# Side-chain changes in a nanobody designed against the bacterial toxin RelE1

Target, RelE1: MRINWSPEARSDLREMVIYLSDKNPYAAEALYERIETAATELTDNPYIGRPGRVPGTRELVITNTSYILPYQISQDRIEILRIYHGARKWPEQFD

Starting nanobody (VHH): EVQLVESGGRLVRTGGSLRLSCAASGSISGVSLMGWFRQAPGKEREVVALILLRLDVPWHADFVKGRFTISRDNAKNTVYLQMNSLKPEDTAVYYCAAIYVLTGLYYWGQGTQVTVSS

The site is a helical surface of RelE1 running from Arg14 to Glu36. It includes a nonpolar patch around Val17, Ile18 and Tyr32, the rings of Pro25 and Tyr26, and an acidic row of Glu29, Glu33 and Glu36. Every structure and every effect on binding described here is a computer prediction, not a measurement.

Each variant changes the nanobody and is compared with the reference, the best design so far. Numbering is sequential along each chain and follows no antibody scheme.

## 1. Leu52→Ile

Leu52, in CDR2, rests against target Ser21. The change is predicted to be harmless. Isoleucine only grazes target Val17, Ser21, Pro25 and Glu29, so rearranging the same nonpolar bulk appears to add nothing.

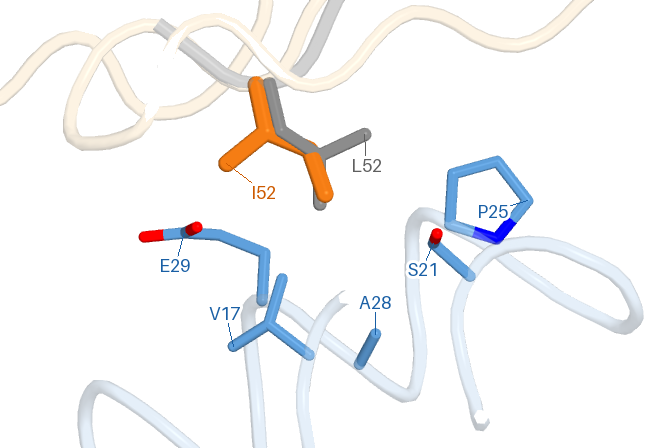
Leu52→Ile near target Val17, Ser21 and Pro25, with the old side chain gray, the new one orange and target residues blue. In every panel, a dashed line is a polar contact in that particular model; the text follows the consensus of the predictions, so the two can differ.

## 2. Leu52→Lys + Leu102→Tyr

Leu52 touches target Ser21, and Leu102 in CDR3 touches target Glu33. Computed binding goes down sharply, and the nanobody cannot be placed reliably. Burying a lysine charge may be costly, but the tyrosine could also contribute.

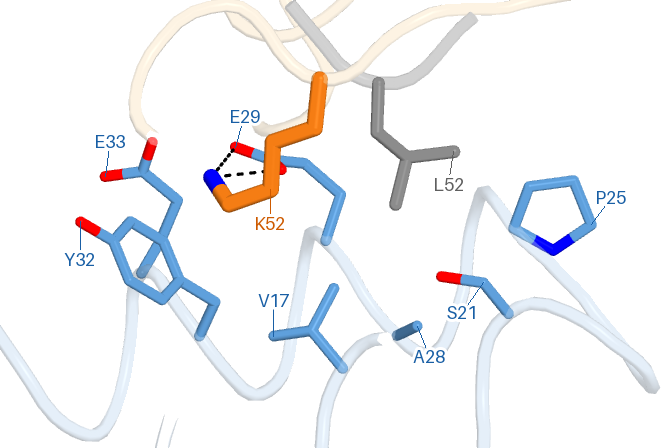
Leu52→Lys near target Val17, Ser21 and Glu29.

## 3. Leu33→Met + Tyr106→Leu

Leu33 in CDR1 lies against target Tyr26, which Tyr106 in CDR3 only brushes. The variant ranks about level with the reference. Met33 reaches target Pro25 as well as Tyr26, while Leu106 has no lasting contact. Binder Leu50 and Leu52 lose some packing, possibly offsetting the addition.

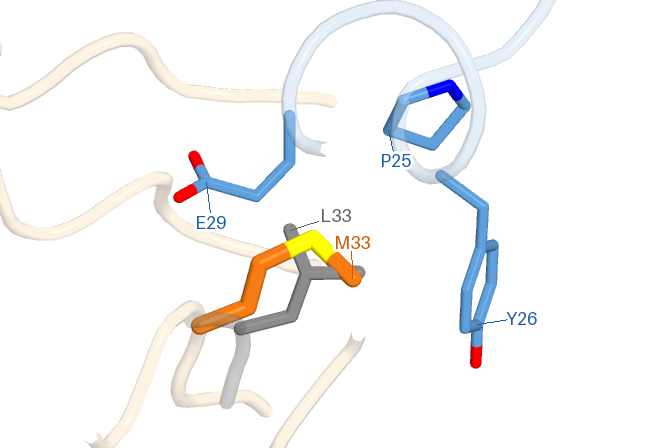
Leu33→Met near target Pro25, Tyr26 and Glu29.

## 4. Leu102→Arg

Leu102 sits against target Glu33. Computed binding is essentially unchanged. Arginine keeps that contact but forms no salt bridge, which may be why the complementary charge brings no benefit.

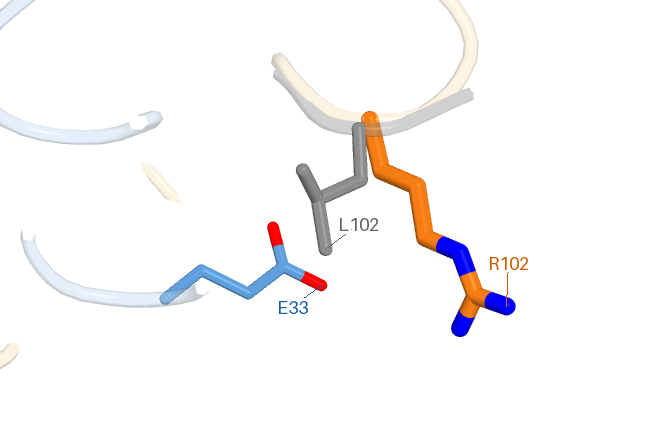
Leu102→Arg beside target Glu33.

## 5. Leu52→Met

Leu52 contacts target Ser21. The change is expected neither to help nor to hurt. Methionine lies against target Val17, Glu29 and Tyr32 instead, and its flexibility may cancel the value of its longer reach.

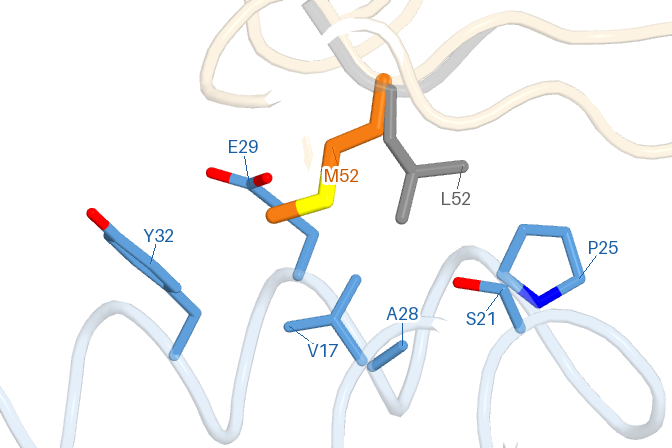
Leu52→Met near target Val17, Glu29 and Tyr32.

## 6. Leu50→Tyr + Tyr106→Val

Leu50 in CDR2 meets target Pro25 and Tyr26, and binder Tyr106 skims the latter. The result is a large predicted loss, with no dependable arrangement of the complex. Tyrosine may be too bulky at position 50, although its effect cannot be separated from the valine's.

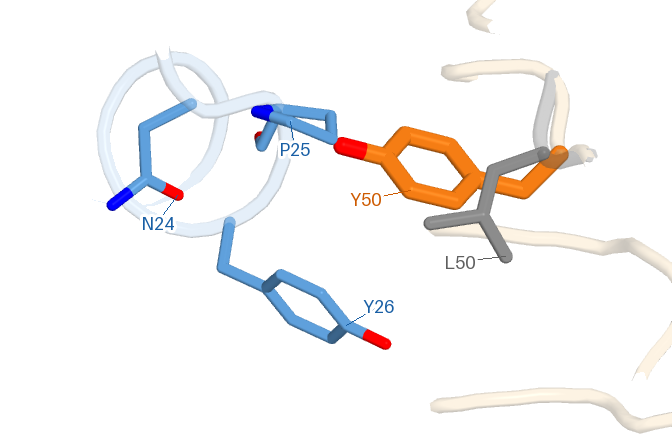
Leu50→Tyr near target Asn24, Pro25 and Tyr26, with the variant superimposed on the reference pose.

## 7. Leu55→Ile

Leu55 in CDR2 touches target Arg14, Val17 and Tyr32, and its backbone hydrogen-bonds to Arg14. The change is predicted to be harmless. Isoleucine keeps the hydrogen bond and the Val17 and Tyr32 contacts, suggesting that either aliphatic shape suits this patch.

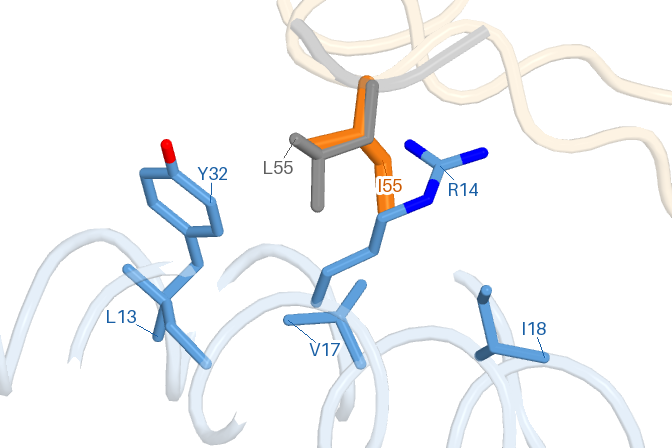
Leu55→Ile near target Arg14, Val17 and Tyr32.

## 8. Val57→Ile

Val57 in CDR2 rests on target Ile18. Computed binding goes up, and this variant replaces the starting design as the reference. Ile57 spans target Val17 and Ile18, while binder Val101 gains contact with target Tyr26. The extra carbon probably covers the nonpolar patch more fully.

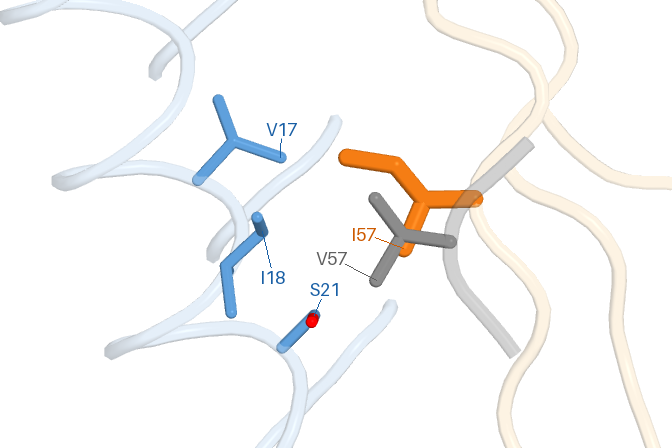
Val57→Ile near target Val17, Ile18 and Ser21.

## 9. Leu105→Ile + Tyr106→His

In CDR3, Leu105 has no persistent target contact and Tyr106 only grazes target Tyr26. The variant ranks higher, and both changes are carried forward. His106 lies against Tyr26 and hydrogen-bonds to it, though binder Arg54 loses its salt bridge to target Glu29. Ile105 also lacks a steady contact, making the compact polar ring the likelier contributor.

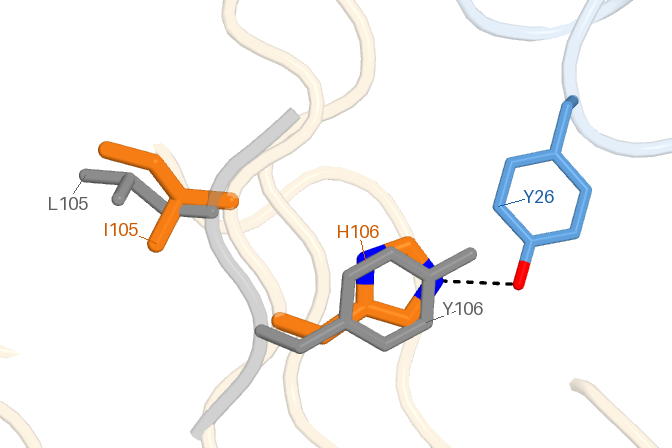
Tyr106→His and Leu105→Ile with target Tyr26.

## 10. Leu53→Asp + Val101→Ile

The backbone of Leu53 in CDR2 hydrogen-bonds to target Glu29, and Val101 in CDR3 touches target Tyr26, Glu29 and Ala30. Computed binding stays about the same. Both new residues keep these contacts, plausibly because a backbone bond needs no particular side chain and isoleucine resembles valine.

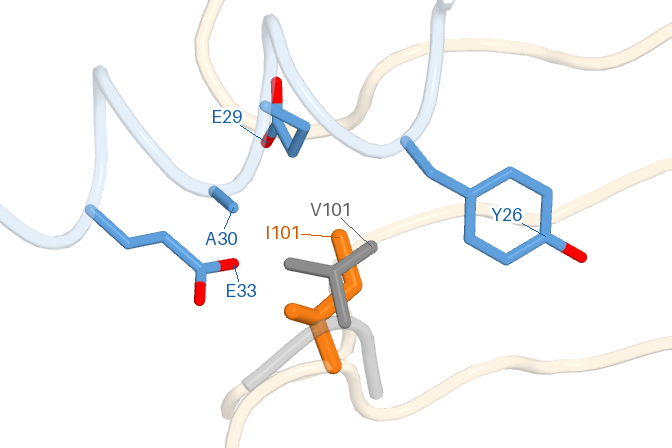
Val101→Ile near target Tyr26, Glu29 and Ala30.

## 11. Val101→Phe

Val101 sits among target Tyr26, Glu29 and Ala30. The change is expected to hurt. Phenylalanine loses the Tyr26 contact, and hydrogen bonds from binder Ser32 and Leu53 to the target's acidic row disappear. The ring probably exceeds a space that accepts valine or isoleucine.

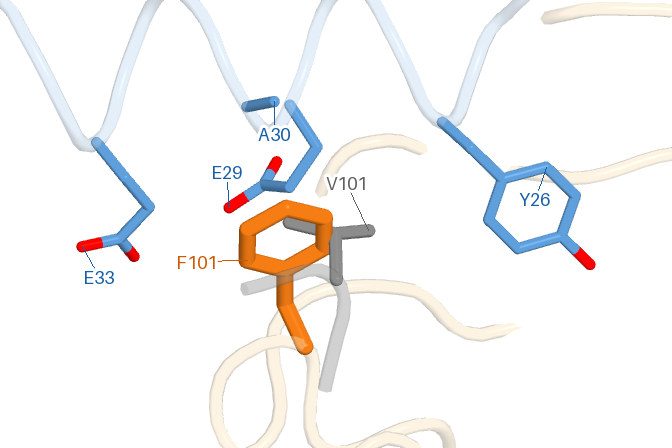
Val101→Phe near target Tyr26, Glu29 and Ala30.

## 12. Trp59→Leu

Trp59 in CDR2 covers target Pro25 and hydrogen-bonds to the backbone of target Ser21. The variant ranks far lower, and no convincing complex emerges. Leucine has neither a broad ring nor a side-chain hydrogen-bond donor, which likely explains the result.

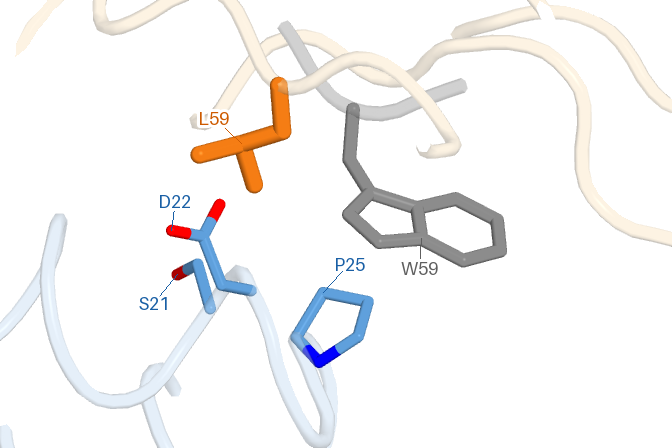
Trp59→Leu near target Ser21, Asp22 and Pro25.

## 13. Trp59→Arg + Leu102→Trp

Trp59 engages target Ser21 and Pro25, while Leu102 touches target Ala30 and Glu33. The pair is predicted to be harmful. Arg59 hydrogen-bonds to target Ser21 and the Ile18 backbone but leaves Pro25, and Trp102 retains only target Glu33. Hydrogen bonds may not replace a ring against proline, though either change could be responsible.

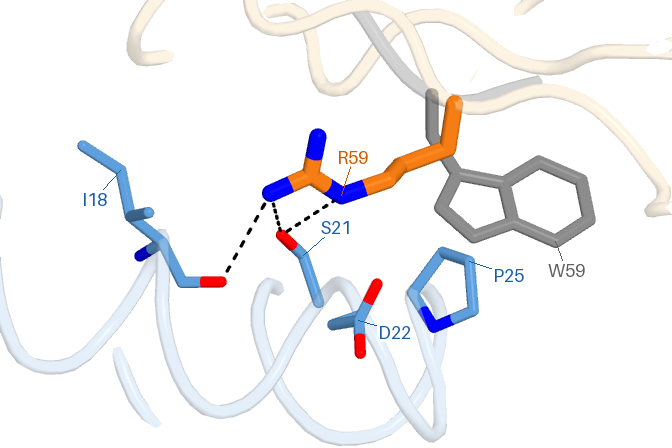
Trp59→Arg near target Ile18, Ser21 and Pro25.

## 14. Leu102→Ser

Leu102 lies against target Ala30 and Glu33. Computed binding holds roughly steady. Serine scarcely reaches Glu33, so the leucine's packing seems to contribute little, consistent with the earlier tolerance of arginine.

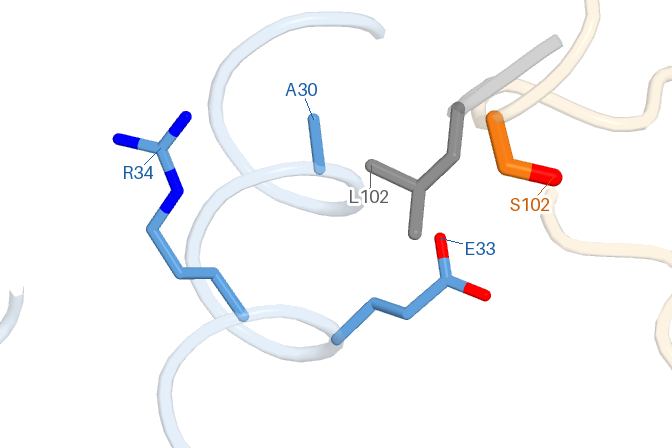
Leu102→Ser near target Ala30, Glu33 and Arg34.

## 15. Arg54→Glu

Arg54 in CDR2 forms salt bridges with target Glu33 and Glu36, touches Tyr32 and hydrogen-bonds through its backbone to Glu29. The predicted loss is large, and the nanobody's position becomes uncertain. Reversing the charge probably turns attraction to the acidic row into repulsion.

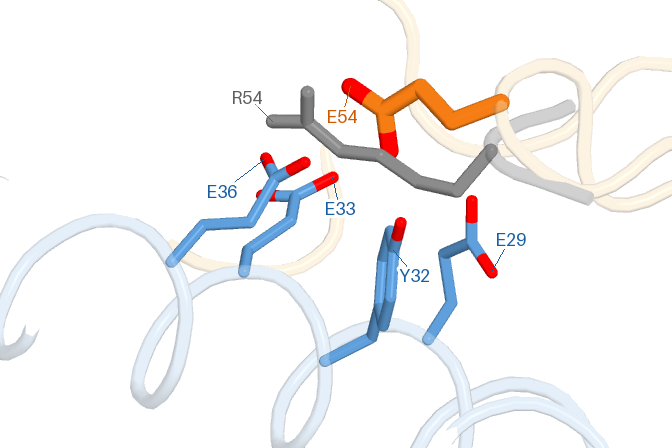
Arg54→Glu near target Glu29, Glu33 and Glu36, with the variant superimposed on the reference pose.

## 16. His106→Tyr

His106 rests against target Tyr26 and hydrogen-bonds to it. Computed binding goes down. The restored tyrosine makes only glancing contact, and the return of the salt bridge from binder Arg54 to target Glu29 does not compensate. Because Ile105 stays in place, this isolates the benefit of histidine, whose smaller ring presumably fits better.

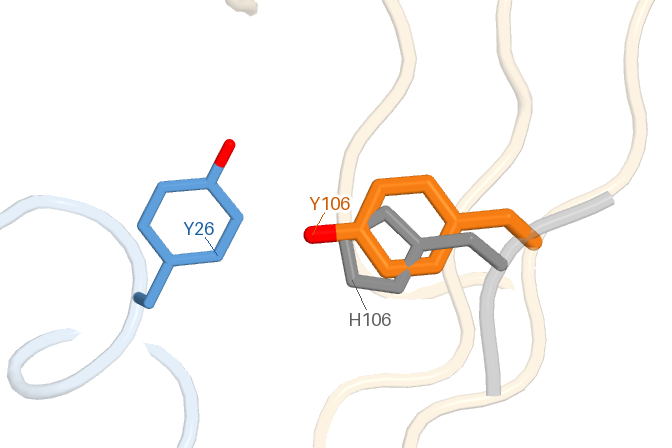
His106→Tyr beside target Tyr26.

## 17. Leu52→Phe

In the current reference, Leu52 touches target Ser21, Pro25 and Glu29. The change brings a predicted gain, and the variant becomes the reference. Phenylalanine keeps these contacts and adds target Val17 and Ala28, although binder Leu53 and Arg54 lose their backbone hydrogen bonds to Glu29. A broad, rigid ring seems to fill this space better than leucine, isoleucine or methionine.

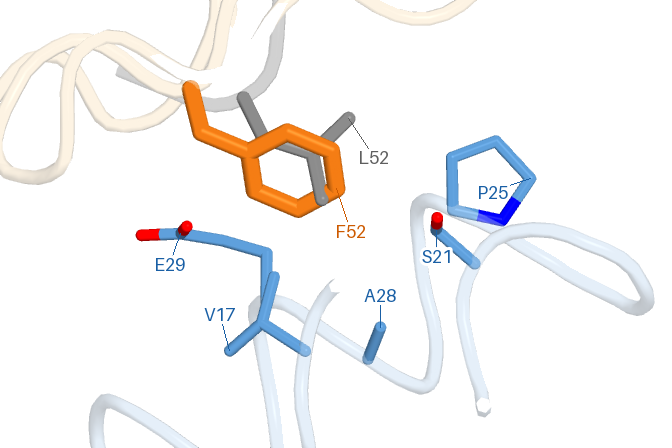
Leu52→Phe near target Val17, Pro25 and Ala28.

## 18. Ser32→Gly + Phe52→Asn

Ser32 in CDR1 touches target Glu29 and hydrogen-bonds to target Glu33, while Phe52 sits among target Val17, Ser21, Pro25, Ala28 and Glu29. The variant ranks lower. Glycine hardly reaches either glutamate, and asparagine trades the ring's packing for a hydrogen bond to Glu29. Lost contact at either position could account for the drop.

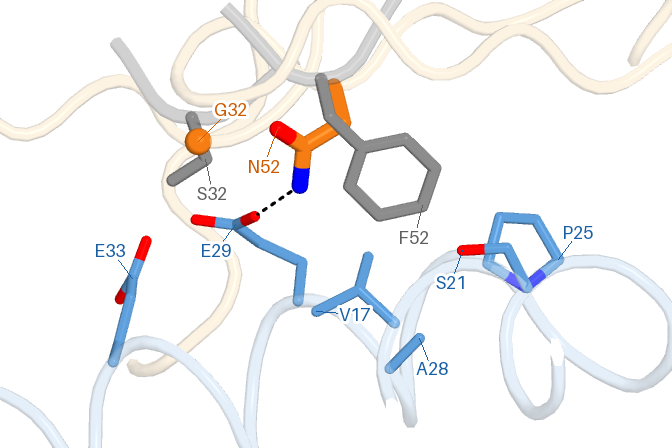
Phe52→Asn and Ser32→Gly near target Pro25, Glu29 and Glu33.

## The final design and what RelE1 asks of a binder

The best design is variant 17, carrying Leu52→Phe + Val57→Ile + Leu105→Ile + Tyr106→His. It ranks far higher than the start, and its interface is predicted with moderate confidence.

Final nanobody: EVQLVESGGRLVRTGGSLRLSCAASGSISGVSLMGWFRQAPGKEREVVALIFLRLDIPWHADFVKGRFTISRDNAKNTVYLQMNSLKPEDTAVYYCAAIYVLTGIHYWGQGTQVTVSS

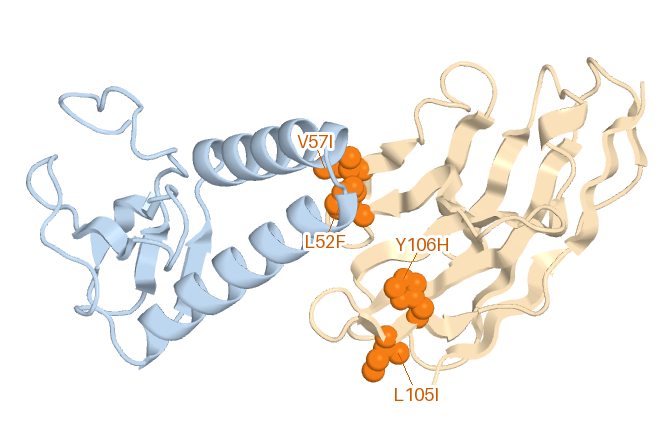
The final complex, with RelE1 pale blue, the nanobody pale orange and side chains that differ from the start as orange spheres.

The predictions favor an interface carried mainly by CDR2. It needs an aromatic ring at position 52, between target Val17 and Pro25, and aliphatic cover for the nonpolar patch from leucine or isoleucine at 55 and isoleucine at 57. Binder Arg54 supplies positive charge to the acidic row, and Trp59 combines a ring against target Pro25 with a hydrogen bond to the Ser21 backbone. In CDR3, target Tyr26 is best met by valine or isoleucine at 101 and histidine at 106, whereas 102 accepts leucine, arginine or serine.

The predictions argue against negative charge at 54, removal of the tryptophan at 59 and a bulky ring at 101. Charged or polar residues at 52 and tyrosine at 50 also look unfavorable, though that evidence comes only from paired changes.